# Antibody Fv variants against an archaeal DUF2116 Zn-ribbon protein

The target is a DUF2116 family Zn-ribbon domain-containing protein from Archaea.

Target sequence: MNCEICGKSTDNYICDRCNRIMKKVIGEVGSDVWEKMDDCKYIYPMIRRVAEGDLRTQDVVNSILKGEID

Starting Fv, with heavy (H:) and light (L:) chains each numbered sequentially: VH: EVQLVESGGGLVKPGGSLRLSCAASGFPFEFFATHWVRQTPEKRLEWVATINLDGSKTYFPDSVKGRFTISRDNAKNSLYLQMNSLRAEDTAVYYCARKPRPALLPKRDRKKVWGQGTTVTVSS VL: DIVMTQTPLSLSVTPGQPASISCKSSQRLEERDGKKYLNWYLQKPGQSPQLLIYYGSNRASGVPDRFSGSGSGTDFTLKISRVEAEDVGVYYCMQNLNWRLTFGGGTKVEIK

A model of the two together, with the target as the first chain:
């Protein structure tokens, strides 16, 4: 099957690389912040850009903490 | 396709115990808070338990607190409800449910937030 | 806990006619983020509940646009612009403001 974030072939719904980036983002913002982000409309595009080298994980974390994505 | 499948229901006498399981598939289960919700014979919906994505926080209504515990195994995509000291008023269909996070799921599967349910009957 | 009061308890609707269901909460369901922590569910006969509306007014994917949610504060409404046969079932509101979920008592909708 294909990763829901980046589209690469994988055995899971989210490949290992995108999963690691997601977990790092959640770990940096904290689980309480993550649980309050009920509608993460743009999170997958941002994680894909980190996986592709266009953004850093910290850029996504900062956007979440500033409330610029939801 | 998104699925939540409950199991472990049955007939039990008052004071007895049951363990319910919920098998999740079709979505990245580890990123979702999950719940147990029950539907009484009178068709009322009652929240039973909540667990956050890593299992570090759990929440219960007073009616079941101290008798029920909730747990999850993200490696197995599974949610559990341990029910002890069962009472007649615990008779219900038990659903597992995930927190709706529409942006993390394929569009066609967003409304599938509940399983099919498993029936628990507490009767002497 | 937050009490959810749902009215009416039942509706009998002629096909093609509108229906409206009210849900009132004992506390405001809004946070400073502007979100309305109120969901609507439909349980069709013989099925489990399915999500119709989240955050007060957003339709879940695949829900027809004849369903609309509105309201703010403590007063919320689900409207069905033209009731169809497949809309029969029990409708529930639910709040998820504080992880201690509470539900309205349900509104049975049937075709007359």
């Amino acid at each position: 099957m294909n990763c829901e974030i980046c589209g690469k072939s994988t055995d899971n719904y989210i490949c290992d690389r995108c999963n690691r980036i997601m977990k790092k983002v959640i770990g940096e913002v904290g689980s309480d912040v993550w649980e309050k982000m009920d509608d993460c409309k743009y999170i997958y595009p941002m994680i894909r850009r980190v996986a592709e080298g266009d953004l850093r994980t910290q850029d996504v974390v900062n956007s979440i903490l500033k409330g610029e994505i939801d | 396709e998104v699925q939540l499948v409950e199991s472990g229901g049955g007939l039990v006498k008052p004071g007895g115990s049951l363990r319910l399981s919920c098998a999740a598939s079709g979505f990245p289960f580890e990123f979702f808070a999950t719940h147990w919700v029950r539907q009484t014979p009178e068709k009322r919906l009652e929240w039973v338990a909540t667990i956050n994505l890593d299992g570090s926080k759990t929440y219960f209504p007073d009616s079941v607190k101290g008798r029920f515990t909730i747990s999850r195994d993200n490696a197995k995509n599974s949610l559990y409800l341990q029910m002890n000291s069962l009472r007649a008023e615990d008779t219900a269909v038990y659903y597992c449910a995930r927190k709706p996070r529409p942006a993390l799921l394929p569009k066609r599967d967003r409304k599938k937030v509940w399983g099919q349910g498993t029936t628990v009957t507490v009767s002497s | 806990d937050i009490v959810m009061t749902q009215t009416p308890l039942s509706l009998s609707v002629t096909p093609g006619q509108p229906a409206s269901i009210s849900c009132k909460s004992s506390q405001r369901l809004e946070e400073r983020d502007g979100k309305k922590y109120l969901n609507w569910y439909l349980q069709k006969p013989g099925q489990s509940p399915q999500l119709l509306i989240y955050y007060g007014s957003n339709r879940a994917s695949g829900v027809p646009d004849r369903f609309s949610g509105s309201g703010s504060g403590t007063d919320f409404t689900l409207k069905i612009s033209r009731v169809e046969a497949e809309d029969v079932g029990v409708y529930y509101c639910m709040q998820n403001l504080n992880w201690r979920l509470t539900f309205g008592g349900g509104t049975k909708v049937e075709i007359k």

All structures and binding outcomes described here are computed predictions, not measurements.

## H:P102T

H:Pro102, in CDR-H3, only grazes target Asp38. With H:P102T, predicted binding is essentially unchanged, and the starting design remains the parent sequence. Threonine brushes target Asp38 and Asp39, and neighbouring H:Arg101 gains a salt bridge to Asp38, without evident benefit.

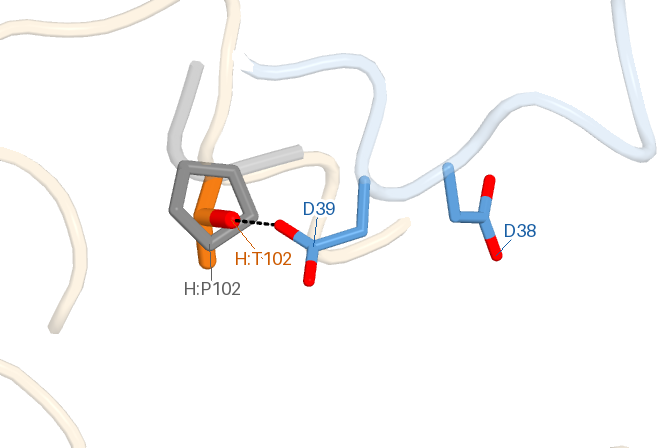
H:P102T beside target Asp38 and Asp39, with the old side chain in gray, the new one in orange and target residues in blue. Throughout, dashed lines are the polar contacts of just the one model drawn; the text counts only contacts that most of the models share.

## H:N52R

H:Asn52, in CDR-H2, makes marginal contact with target Ser31 and Glu35. H:N52R probably makes no real difference to predicted affinity and is not kept. Arginine hydrogen-bonds to Ser31 and forms salt bridges with target Asp32 and Glu35, but H:Lys57 loses its own bridge to Asp32. The new charge may largely replace an existing interaction.

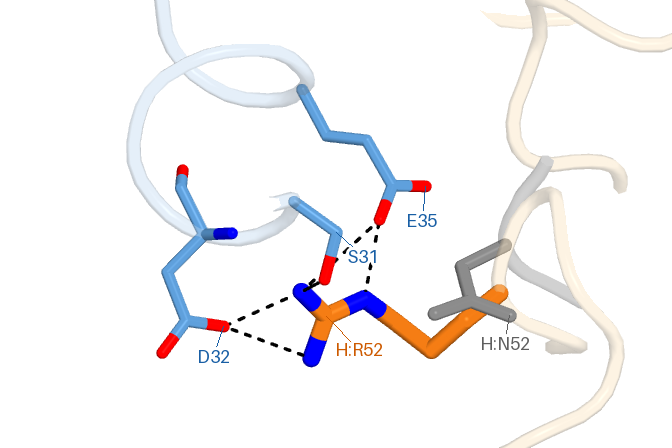
H:N52R with target Ser31, Asp32 and Glu35.

## H:A103N

H:Ala103, in CDR-H3, rests against the target loop at Asp39, Cys40 and Lys41. H:A103N is predicted to be neutral for binding, so the parent sequence stands. Asparagine keeps only the Asp39 contact, while H:Lys99 gains a salt bridge to target Glu35 and H:Leu105 reaches target Tyr13. These gains and losses plausibly cancel.

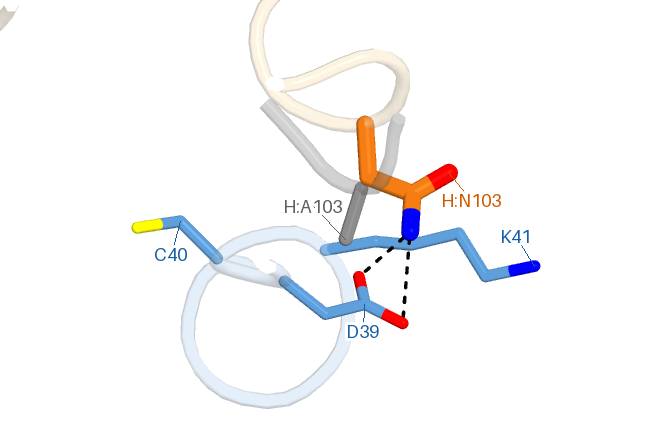
H:A103N with target Asp39, Cys40 and Lys41.

## H:L104Y

H:Leu104, in CDR-H3, lies against target Trp34 and Tyr44, with a backbone hydrogen bond to the latter. The H:L104Y variant is modelled as a weaker binder than the parent sequence and is dropped. Tyrosine touches target Cys40 and Tyr44 but loses Trp34 and the hydrogen bond. The larger ring probably fits this site poorly, and a new salt bridge from L:Lys35 to target Asp38 does not compensate.

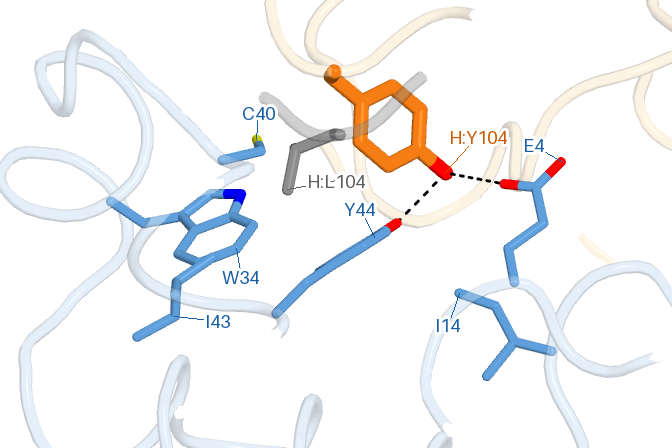
H:L104Y with target Glu4, Ile14, Trp34, Cys40, Ile43 and Tyr44.

## L:W99L

L:Trp99, in CDR-L3, leans on target Glu35. Predicted binding of the L:W99L variant parallels that of the parent sequence, which is retained. Leucine has no stable target contact, but H:Pro102 now meets target Asp39, which may offset the loss.

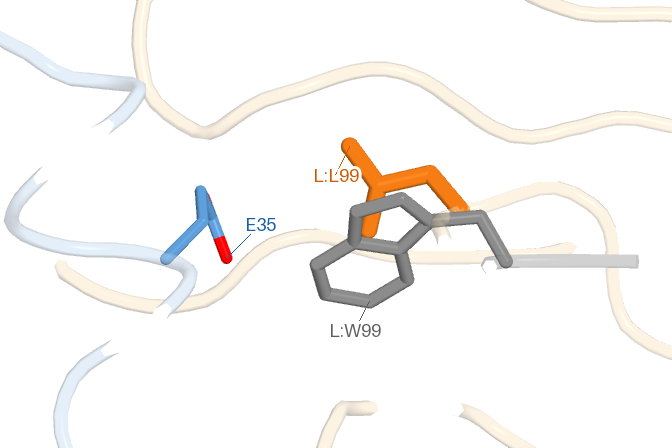
L:W99L with target Glu35.

## H:F31M and H:L53G

H:Phe31, in CDR-H1, contacts target Ile14, Met22 and Ile26, while H:Leu53, in CDR-H2, contacts target Ile26, Ser31, Trp34 and Glu35. They also make backbone hydrogen bonds to Trp34 and Glu35, respectively. For predicted binding, combining H:F31M with H:L53G is detrimental, and neither is kept. The variant cannot be placed reliably on the target, so its contacts are unknown. Loss of hydrophobic bulk around Ile26 is a plausible cause, though neither mutation can be singled out.

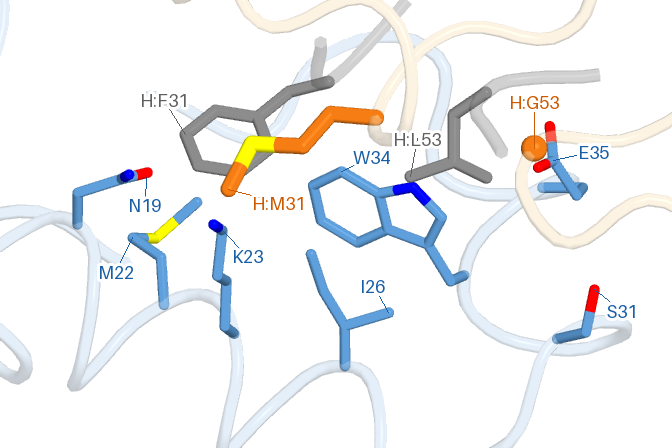
H:F31M and H:L53G with target Asn19, Met22, Lys23, Ile26, Ser31, Trp34 and Glu35.

## H:R101L

H:Arg101, in CDR-H3, lies against target Trp34 and hydrogen-bonds to the backbone of Trp34 and Met37. With H:R101L, predicted binding is weakened, so arginine stays. Leucine merely grazes target Asp39, although L:Lys35 gains a salt bridge to target Asp38. The likely problem is that a short, nonpolar side chain cannot donate hydrogen bonds to the target backbone.

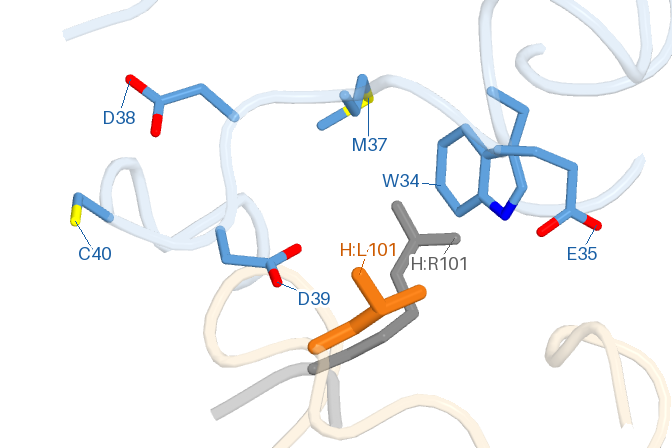
H:R101L with target Trp34, Glu35, Met37, Asp38, Asp39 and Cys40.

## H:R108P

H:Arg108 lies further along CDR-H3 and has no persistent target contact. H:R108P is predicted to give a gain in affinity, and the variant becomes the parent sequence. Proline does not engage the target either. Instead, H:Arg101 gains a hydrogen bond to the backbone of target Glu35 and contact with Cys40, while H:Pro102 settles against target Asp39. Proline restricts backbone motion and may favor a loop shape that presents these residues better.

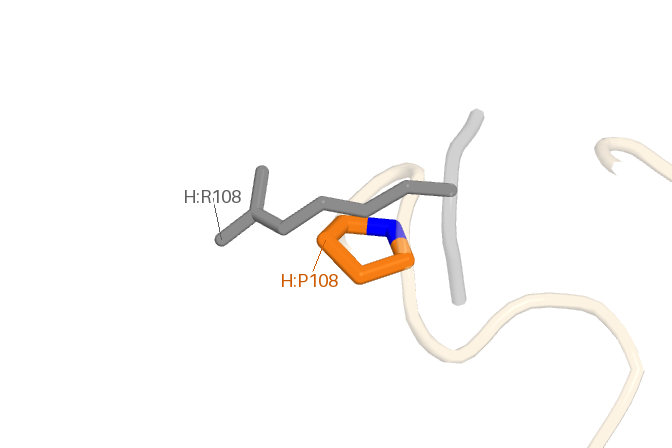
H:R108P, with no target residue near enough to be drawn.

## H:P102T revisited

In the current parent sequence, H:Pro102 rests on target Asp39. Here H:P102T is predicted to be strongly detrimental to binding, and it is rejected. No reliable binding arrangement emerges. Because the same mutation is neutral with H:Arg108, its effect appears to depend on the rest of the loop: the shape favored by H:Pro108 may also require H:Pro102.

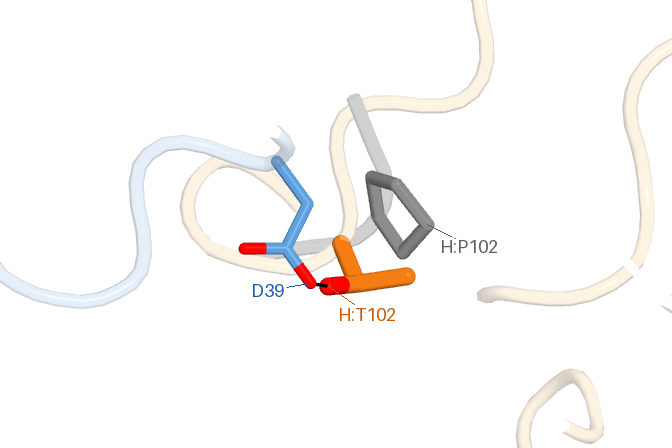
H:P102T with target Asp39.

## H:A103M

H:Ala103 now shares a backbone-to-backbone hydrogen bond with target Asp39 and touches Lys41. The H:A103M variant is computed to be a weaker binder and is not kept. Methionine contacts target Asp39 and Cys40 but loses both of alanine's interactions, and H:Arg101 loses its bond to the backbone of target Glu35. The longer side chain may prevent the two loops from approaching closely.

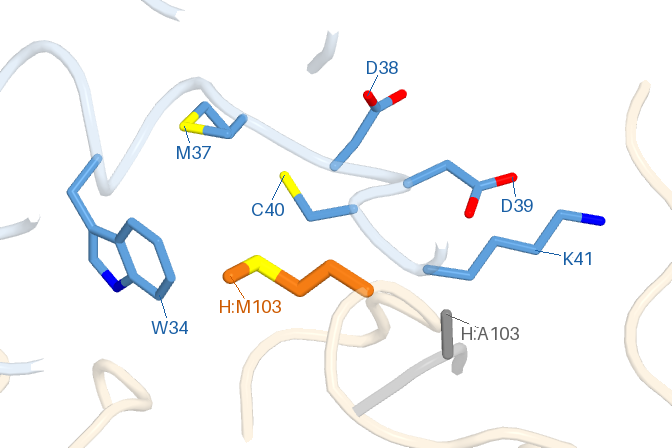
H:A103M with target Trp34, Met37, Asp38, Asp39, Cys40 and Lys41.

## L:W99N

L:Trp99 still lies against target Glu35. In predicted binding, the L:W99N variant underperforms the parent sequence and is discarded. Asparagine makes no lasting contact, and the CDR-H3 contacts that arrived with H:R108P disappear. Others form, including a salt bridge from H:Lys99 to target Asp38. Leucine loses the same Glu35 contact at no cost in the starting design, so the penalty may reflect asparagine's polarity or the altered CDR-H3.

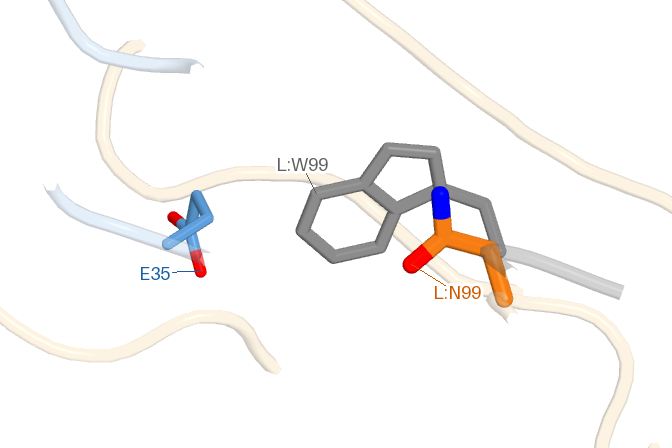
L:W99N with target Glu35.

## H:L104F and L:Y55A

H:Leu104 contacts target Trp34, Cys40 and Tyr44, with backbone hydrogen bonds to Tyr13 and Tyr44. L:Tyr55, in CDR-L2, touches target Asp38 and hydrogen-bonds to the Met37 backbone. For binding, H:L104F with L:Y55A is expected to be detrimental, and the parent sequence stands.

Phenylalanine meets target Cys40, Lys41, Ile43 and Tyr44, losing Trp34 and both hydrogen bonds, while alanine only brushes target Asp39. Contacts also shift across all three heavy-chain CDRs. The loss of Trp34 echoes H:L104Y, but either mutation could be responsible.

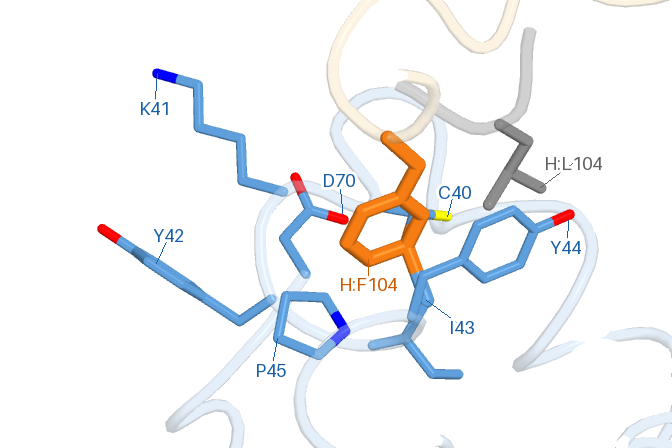
H:L104F, with the old binder overlaid on the new pose, beside target Cys40, Lys41, Tyr42, Ile43, Tyr44, Pro45 and Asp70.

## H:P102R

H:Pro102 contacts target Asp39, in an acidic stretch of loop. With H:P102R, modelled binding is weakened, and proline stays. Arginine keeps that contact and adds a backbone-to-backbone hydrogen bond with target Asp38, but no salt bridge. H:Ala103 loses its Asp39 hydrogen bond and Lys41 contact, and H:Arg101 loses its bond to the backbone of target Glu35. As with threonine in this background, removing proline seems to disturb the loop.

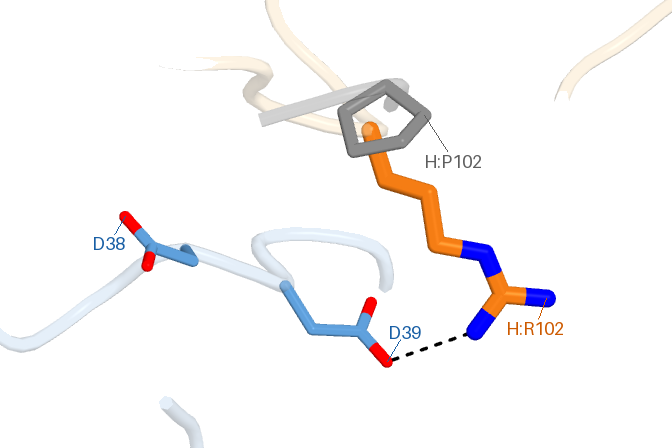
H:P102R with target Asp38 and Asp39.

## H:L53H and H:P100I

H:Leu53 sits among target Ile26, Ser31, Trp34 and Glu35, whereas H:Pro100, in CDR-H3, has no stable target contact. Together, H:L53H and H:P100I give a predicted gain in affinity, and both enter the parent sequence.

Histidine preserves leucine's contacts and adds a hydrogen bond to Glu35, while isoleucine just grazes target Asp38. H:Asp54 and H:Ser56 gain hydrogen bonds to Ser31, and H:Glu30 closes on target Lys23, although a few CDR-H3 and light-chain contacts are lost. A richer polar network around CDR-H2 could explain the gain, but so could a change in the CDR-H3 backbone.

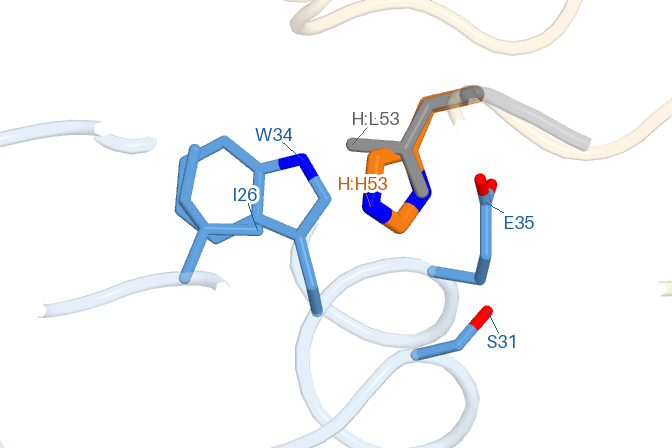
H:L53H with target Ile26, Ser31, Trp34 and Glu35.

## H:R101M

H:Arg101 now forms a salt bridge with target Glu35, touches Trp34 and Cys40, and hydrogen-bonds to the backbone of Trp34 and Met37. H:R101M is predicted to be highly detrimental to binding and is rejected. Methionine contacts target Trp34 and Asp38 but makes none of the polar interactions, which probably accounts for much of the loss. H:Asp54 and H:Ser56 also release target Ser31, which bonds to H:Asn52 instead.

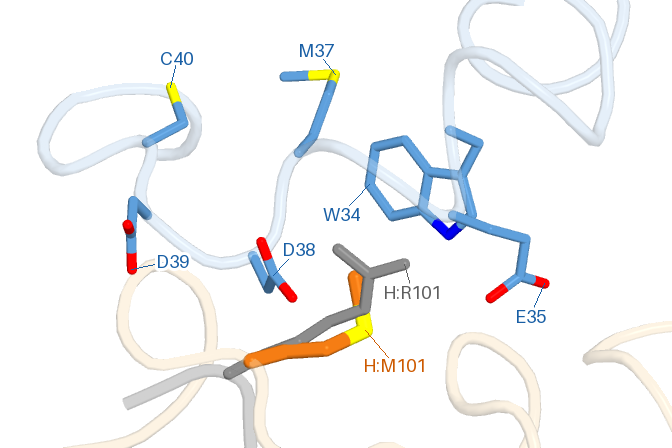
H:R101M with target Trp34, Glu35, Met37, Asp38, Asp39 and Cys40.

## H:N52Y

H:Asn52 now rests against target Glu35. The H:N52Y variant is predicted to be a stronger binder and becomes the parent sequence. Tyrosine spans target Ser31, Asp32 and Glu35 and hydrogen-bonds to Asp32. Elsewhere, H:Pro106 regains contact with target Tyr13, and L:Lys35 loses a salt bridge to target Asp39. Unlike arginine at this position, the uncharged ring adds contact while leaving the bridge from H:Lys57 to Asp32 intact, which may explain the different outcomes.

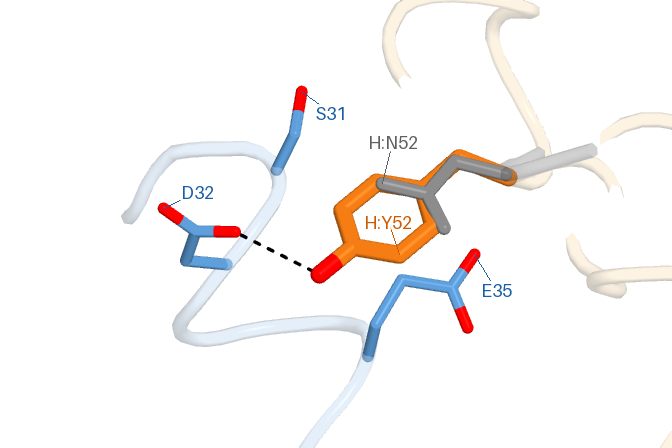
H:N52Y with target Ser31, Asp32 and Glu35.

## H:A33Y

H:Ala33, in CDR-H1, only just reaches target Glu35. In predicted binding, the H:A33Y variant falls far short of the parent sequence and is dropped. Tyrosine presses against Glu35, but H:Lys99 loses its salt bridge to that residue and H:Glu30 no longer packs against target Lys23. The ring probably crowds an already well-surrounded glutamate and displaces a charged partner.

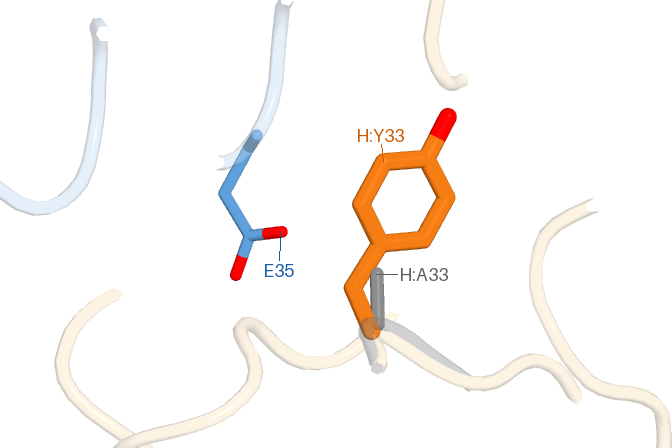
H:A33Y with target Glu35.

## H:R101W

H:Arg101 contacts target Trp34 and Cys40, hydrogen-bonds to the Trp34 backbone and pairs with Glu35. For predicted binding, H:R101W is severely detrimental, and arginine is retained. Tryptophan lies against target Trp34, Asp39 and Cys40 but supplies neither polar interaction. H:Leu104 also loses its Cys40 contact and its hydrogen bond to target Tyr44. As with leucine and methionine, hydrophobic surface appears unable to replace the guanidinium group.

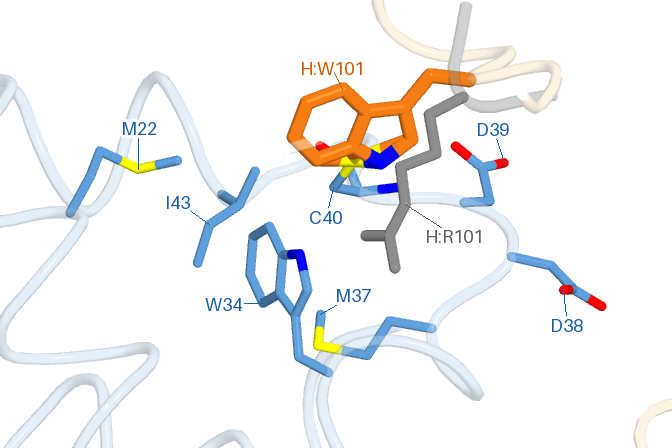
H:R101W with target Met22, Trp34, Met37, Asp38, Asp39, Cys40 and Ile43.

## Final design and target preferences

The best design carries H:N52Y, H:L53H, H:P100I and H:R108P. It is predicted to bind far better than the starting Fv, and its interface is modelled with confidence.

Final sequence: VH: EVQLVESGGGLVKPGGSLRLSCAASGFPFEFFATHWVRQTPEKRLEWVATIYHDGSKTYFPDSVKGRFTISRDNAKNSLYLQMNSLRAEDTAVYYCARKIRPALLPKPDRKKVWGQGTTVTVSS VL: DIVMTQTPLSLSVTPGQPASISCKSSQRLEERDGKKYLNWYLQKPGQSPQLLIYYGSNRASGVPDRFSGSGSGTDFTLKISRVEAEDVGVYYCMQNLNWRLTFGGGTKVEIK

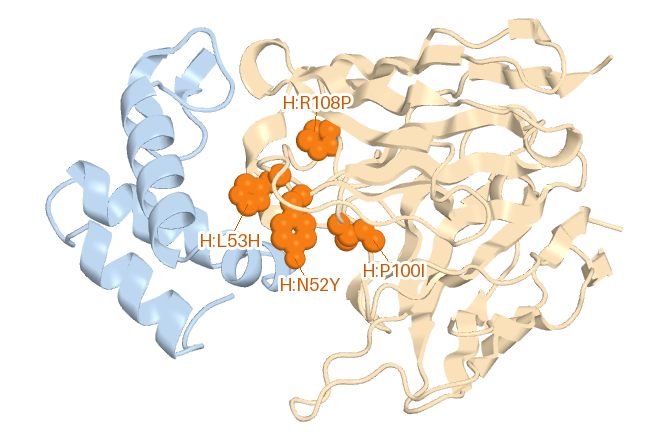
The final complex, with the target in pale blue, the binder in pale orange and side chains that differ from the start as orange spheres.

The predictions favor a binder that combines packing with polar interactions along the target helix from Ser31 to Glu35. The clearest preference is for H:Arg101, which supplies both positive charge and hydrogen bonding to the target backbone. H:Lys99 and H:Lys57 pair with target Glu35 and Asp32, respectively. In CDR-H2, rings that can hydrogen-bond appear well suited, with direct support for H:Tyr52 and support for H:His53 only alongside H:Ile100.

On either side, the favored design places H:Phe31 against target Met22 and Ile26, and aliphatic H:Leu104 against target Trp34, Cys40 and Tyr44. Compact H:Pro102 and H:Ala103 follow the target loop at Asp39, apparently supported from outside the interface by H:Pro108. The light chain adds L:Trp99 against target Glu35, while L:Lys35, L:Tyr37 and L:Tyr55 engage target Asp38.

The predictions disfavor hydrophobic replacements for H:Arg101, aromatic rings in place of H:Ala33 or H:Leu104, and trimming H:Phe31 and H:Leu53 together. With H:Pro108 present, they also disfavor replacing H:Pro102, lengthening H:Ala103 to methionine or changing L:Trp99 to asparagine. Overall, they favor added contacts that preserve the existing salt bridges to target Asp32 and Glu35 and the close fit of CDR-H3.